Interviewer: What surface does this minibinder cover on its target, a HicB-like antitoxin domain-containing protein from Bacillota?

Designer: It covers several strands and the loops and helices around them, a mixture of hydrophobic and acidic side chains. All the structures and effects on binding we discuss are computed, not measured.

Interviewer: The target sequence is: MTERKSLQYYLNLIYPFKVYPDPEGGYVANIEELPGCVTQAETPEELFIAINNARRGWIEVAYEDGQTIPEPKKD

The 93-residue starting binder is: NPKLTEEEQRAATLAELVKLLDKMVELFKNKKESKNKDKIFANAIKILVKLAKKSDKMLDNFLELLEEKAKKGLMPEVAQEVVRELVEERRAQ

Structure prediction before any mutation:
């Protein structure tokens, strides 16, 4: 039997994200370790909020579905 | 690269995001289905297409890739429907 770490454990993890500015305005961001965790926003401030919301949503869905949640790499 | 056009920059960015799509496909292959995971996949496709829409060539190339993956069953059905709708919309232009 395997006991999973708590939802809060995963929600507290710090994941890097990549930002892809569009020369015509706007931004896309993704978290590579969380496949499908992608968002879009018009300003950097909105993007930061949006990617954190996307991260929380991704983790919550994966946790409820019993999926493995990848952890960020550490040196 | 220090000197890329806007189109080349956008193409390079989309190429990075296509690698993300391949990772999402791998996740889907695990066959643990849920409505929430399917919606995450479909939403990610919509965002990537939105990025590609800023260039007709990029949009056409990306939709061709998505259509190929959808025909192979490499994405949830709800995402396949999104792809079909986007392709039909493009062909009507």
């Amino acid at each position: 039997m395997t006991e999973r770490k708590s939802l809060q454990y995963y929600l507290n993890l710090i994941y890097p994200f990549k930002v892809y500015p569009d020369p015509e305005g706007g931004y896309v961001a993704n978290i590579e370790e969380l496949p499908g965790c992608v968002t879009q926003a018009e300003t950097p401030e909105e993007l930061f909020i949006a990617i954190n919301n996307a991260r929380r949503g991704w983790i919550e869905v994966a946790y409820e579905d019993g999926q493995t949640i990848p952890e960020p790499k550490k040196d | 690269n220090p000197k890329l056009t806007e189109e080349e920059q956008r193409a390079a960015t989309l190429a990075e995001l296509v690698k993300l799509l391949d990772k999402m496909v791998e996740l889907f292959k695990n066959k643990k289905e849920s409505k929430n995971k399917d919606k995450i996949f479909a939403n990610a496709i919509k965002i990537l297409v939105k990025l590609a829409k800023k260039s007709d060539k990029m949009l056409d190339n990306f939709l061709e890739l998505l259509e190929e993956k959808a025909k192979k069953g490499l994405m949830p059905e709800v995402a396949q429907e999104v792809v079909r709708e986007l392709v039909e919309e493009r062909r009507a232009q």

What does K to I at position 23, in the binder's first helix, do?

Designer: The starting design has no reliable placement on the target, so the lysine has no assignable partners. Predicted binding is reduced. The variant cannot be placed either, leaving the cause unclear.

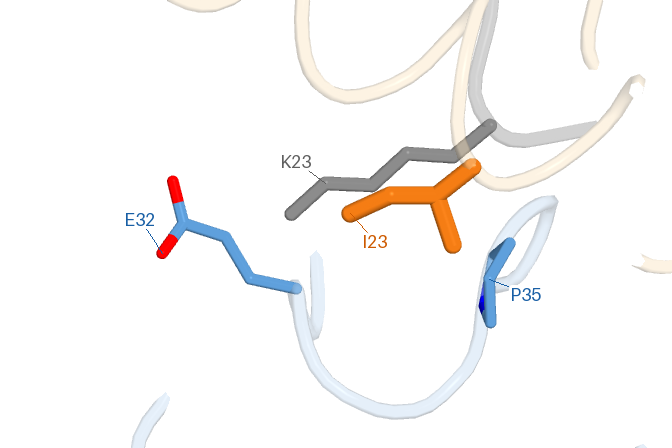
K to I at position 23, with the old side chain gray, the new one orange, and target E32 and P35 blue. Only one of the repeated predictions is pictured each time, with dashes for its possible hydrogen bonds; only those that persist from model to model count as bonds in the text.

Interviewer: And next door, M to I at position 24?

Designer: The methionine's contacts are likewise unknown. Predicted affinity falls, with no dependable complex to explain why.

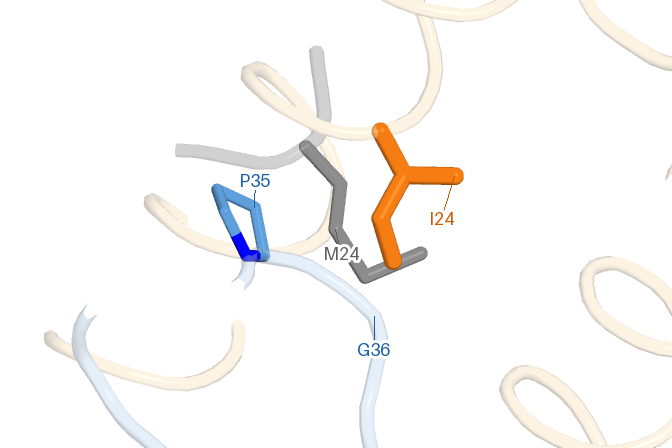
M to I at position 24, with target P35 and G36.

Interviewer: What about A to N at position 44, in the second helix?

Designer: I cannot say what the alanine touches. The variant underperforms in silico, and its docking remains uncertain.

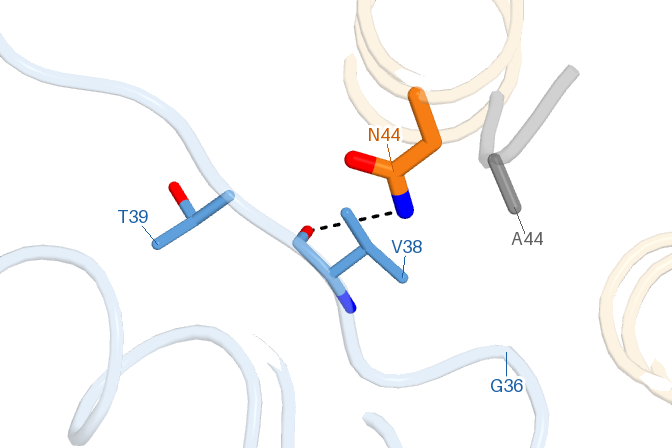
A to N at position 44, with target G36, V38 and T39.

Interviewer: In the same helix, K to E at position 37?

Designer: This reverses the charge of a residue whose partners are unresolved. Predicted binding is reduced, again without a trustworthy pose to interpret.

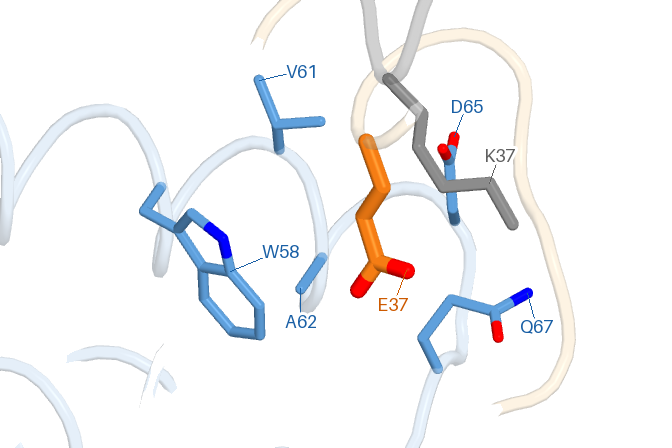
K to E at position 37, with target V61, D65 and Q67.

Interviewer: How does T to W at position 13 fare?

Designer: This loop threonine has no established contacts. Predicted affinity falls and the placement stays unsettled, so the starting design remains the incumbent.

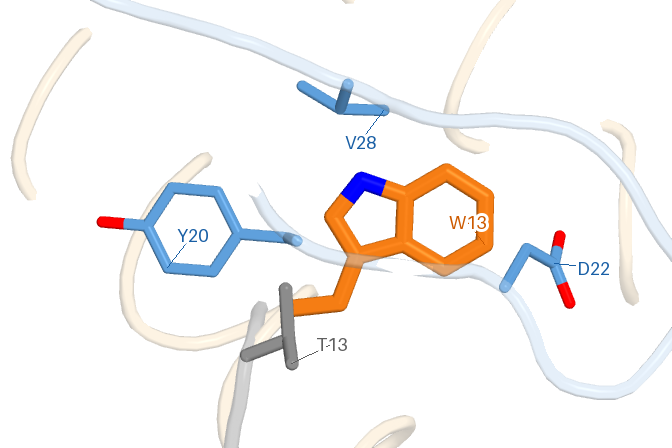
T to W at position 13, with target Y20, D22 and V28.

Interviewer: And N to K at position 36?

Designer: The asparagine sits in the second helix, its partners unknown. Predicted binding is improved, making this variant the incumbent. The lysine rests against target V61 and forms a salt bridge with target E64. It probably suits this spot because its hydrocarbon stem can cover the valine while its charged tip reaches the acid.

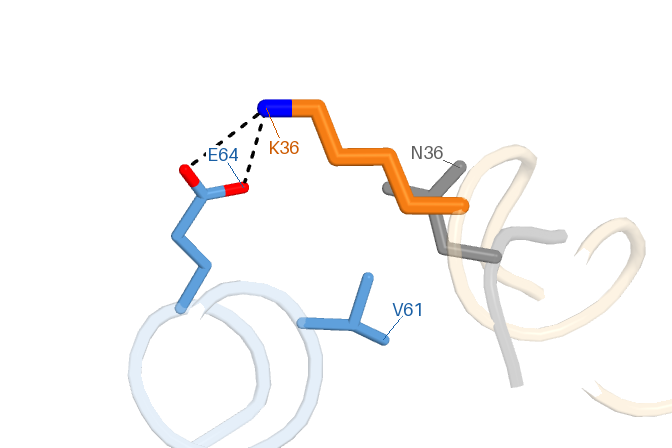
N to K at position 36, with target V61 and E64.

Interviewer: On that background, K to L at position 37?

Designer: The lysine only grazes target V61 and D65. Predicted affinity rises sharply, and the substitution is kept. Leucine packs against target V61 and Q67, and the binder shifts. Its K19 now pairs with target E32 and its K32 hydrogen-bonds to the backbone of target G66, while its E6 and R10 lose contacts with target D22, P23 and E24. Better nonpolar packing is a plausible cause, though the rearrangement may contribute.

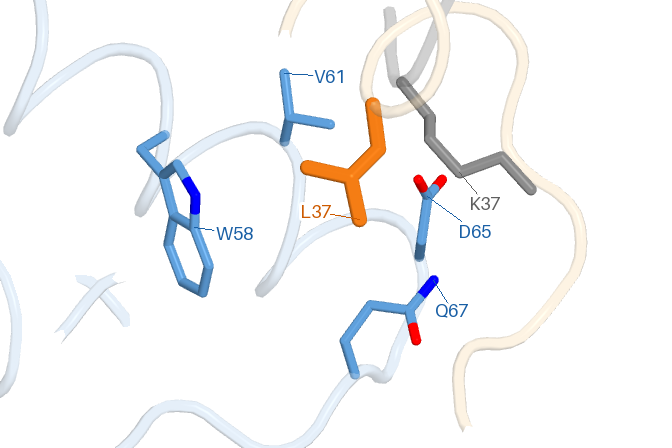
K to L at position 37, with target W58, V61, D65 and Q67.

Interviewer: What about S to Q at position 34?

Designer: This loop serine lies against target D65 and hydrogen-bonds to it. Predicted binding is greatly reduced, and the binder can no longer be placed reliably. Glutamine may be too long to reproduce that close hydrogen bond.

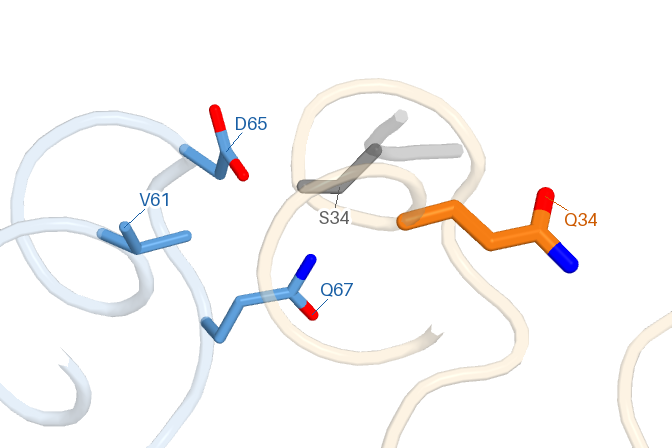
S to Q at position 34, laid onto the incumbent's pose, with target V61, D65 and Q67.

Interviewer: What does K to I at position 23 do in this incumbent?

Designer: Here the lysine leans on target P35. The variant underperforms by a wide margin in silico. Isoleucine still touches that proline, and the only loss elsewhere is a like-charge approach between binder E16 and target E32, so the contacts don't explain the drop.

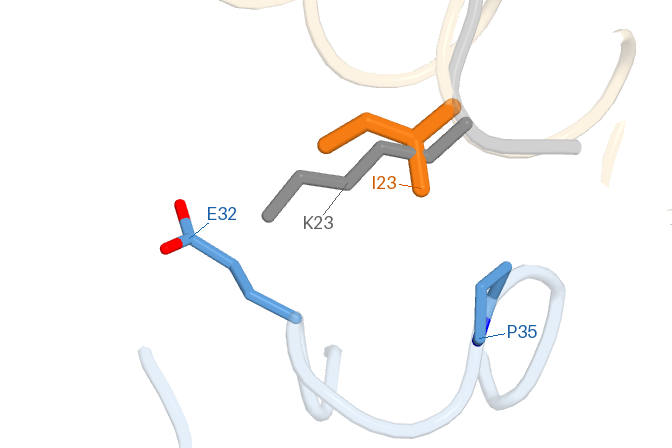
K to I at position 23, with target E32 and P35.

Interviewer: And I to F at position 40, in the second helix?

Designer: The isoleucine nestles against target W58 and V61. Predicted affinity falls steeply. Phenylalanine keeps W58 but trades V61 for target G57. Elsewhere, binder K53 loses its salt bridge with target E24, although binder K23 gains one with target E32. The bulkier ring may be changing how the helix sits.

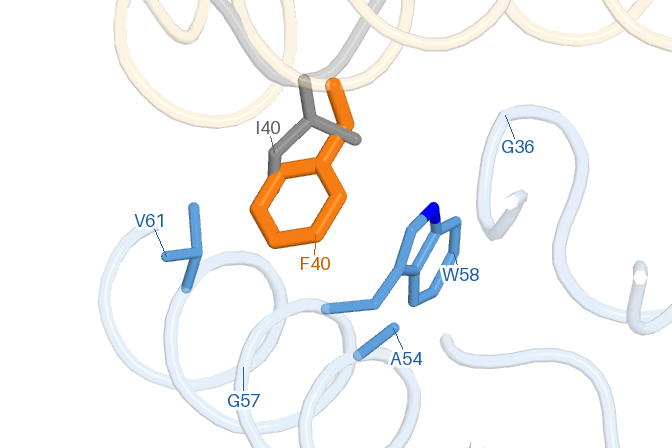
I to F at position 40, with target G57, W58 and V61.

Interviewer: Further along that helix, I to V at position 47?

Designer: The isoleucine covers V28, V38 and T39 on the target's strands. Predicted binding is much reduced. Valine reaches the same residues, but binder K19 and K32 lose their contacts with target E32 and G66, while the binder's early loop gains others. Perhaps the shorter side chain fills the patch less well and the binder resettles.

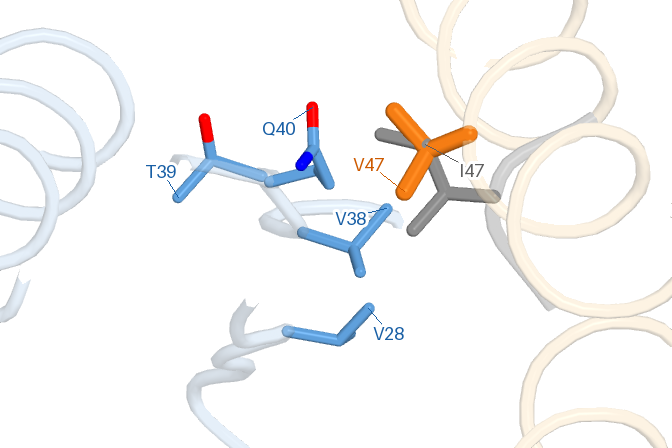
I to V at position 47, with target V28, V38 and T39.

Interviewer: How about K to R at position 31?

Designer: This loop lysine just brushes target Q67. The variant outperforms the incumbent in silico and replaces it. Arginine makes equally little contact, but binder L4 now meets target Y27 and P44, and binder Q9 meets target P21. That distant packing may help, though its link to the arginine is unclear.

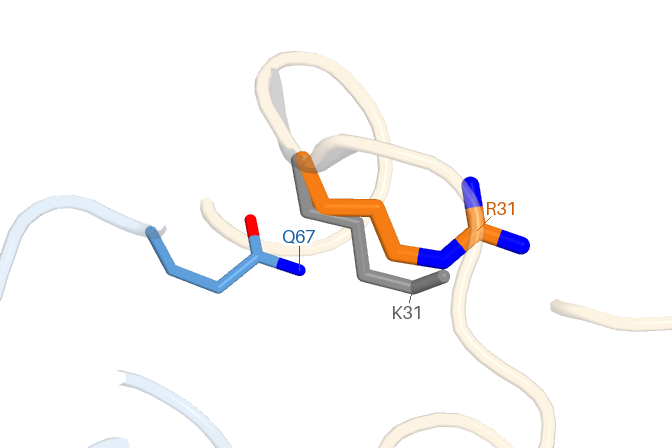
K to R at position 31, with target Q67.

Interviewer: And L to D at position 27, in the first helix?

Designer: The leucine sits against target P35. Predicted affinity rises, so the aspartate is carried forward. It keeps the proline contact without adding a salt bridge. Binder L4 gains target V19 and binder K50 gains packing with target D22, while binder R10 loses both a backbone hydrogen bond to target V19 and a like-charge approach to target K18. The benefit may therefore be indirect.

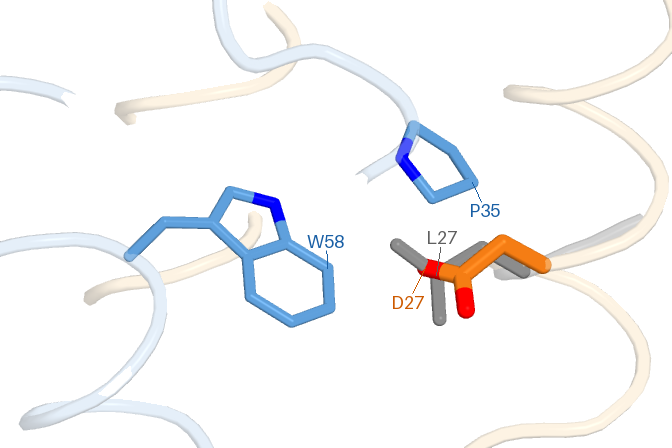
L to D at position 27, with target P35 and W58.

Interviewer: What happens with L to I at position 4?

Designer: This loop leucine contacts target V19, Y27, P44 and F48. Predicted binding is essentially unchanged, and the incumbent stays. Isoleucine retains V19 and P44, which suggests this hydrophobic patch tolerates some variation in shape.

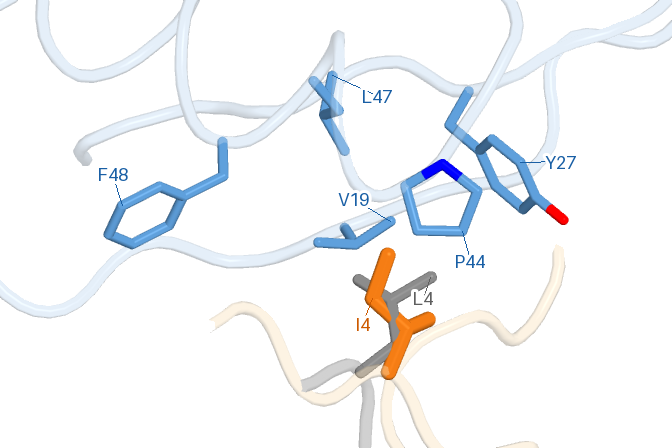
L to I at position 4, with target V19, Y27, P44 and F48.

Interviewer: And I to A at position 40?

Designer: In the incumbent, the isoleucine rests on target W58. Predicted binding is reduced. Alanine only skims target G36, and although binder L37 now reaches W58, that apparently cannot make up for the missing bulk.

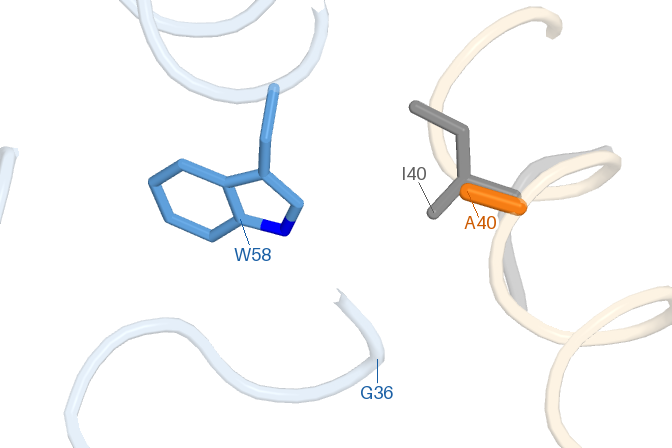
I to A at position 40, with target G36 and W58.

Interviewer: What about I to L at position 40?

Designer: That swaps the residue against target W58 for an isomer. Predicted affinity falls. Leucine still touches the tryptophan, and binder E16 gains contacts with target K18 and Y20. However, binder P2 leaves target F48, and binder K23 loses its salt bridge to target E32. Taken with phenylalanine and alanine, this suggests that both size and branching matter here.

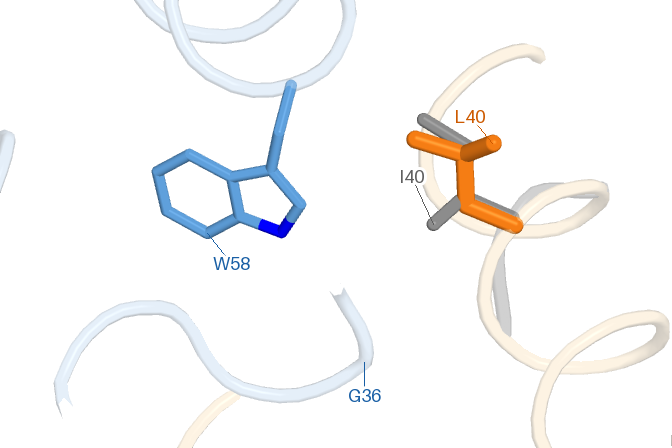
I to L at position 40, with target G36 and W58.

Interviewer: Which design ranks best overall?

Designer: The one combining N to K at position 36, K to L at position 37, K to R at position 31 and L to D at position 27. Its predicted binding is greatly improved over the start, and its interface is modelled with confidence. Its sequence is: NPKLTEEEQRAATLAELVKLLDKMVEDFKNRKESKKLDKIFANAIKILVKLAKKSDKMLDNFLELLEEKAKKGLMPEVAQEVVRELVEERRAQ

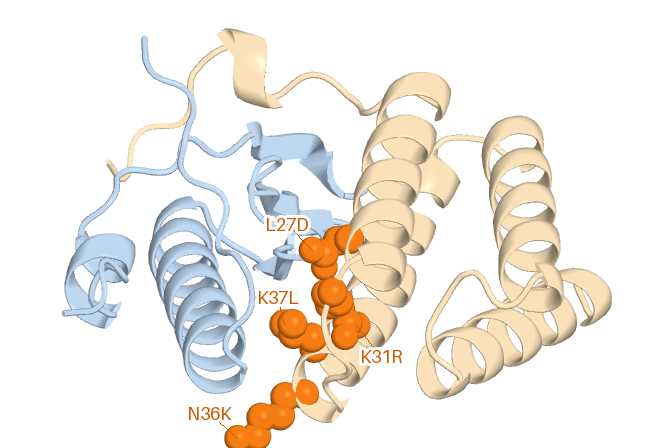
The final complex, with the target pale blue, the binder pale orange and the side chains that differ from the start as orange spheres.

Interviewer: So what does this target want from a binder?

Designer: The predictions favor closely fitted aliphatic side chains on the binder's second helix: L37 against target V61, I40 against target W58 and I47 across the strands. Around them, they favor lysine at binder position 36, near the target's acidic helix, and a short hydrogen-bonding serine at 34 for target D65. Leucine or isoleucine serves at binder position 4. Binder R31 and D27 are also preferred, for less clear reasons. The predictions argue against lengthening the serine to glutamine, putting isoleucine at 23, shortening the side chain at 47, or changing the size or branching at 40.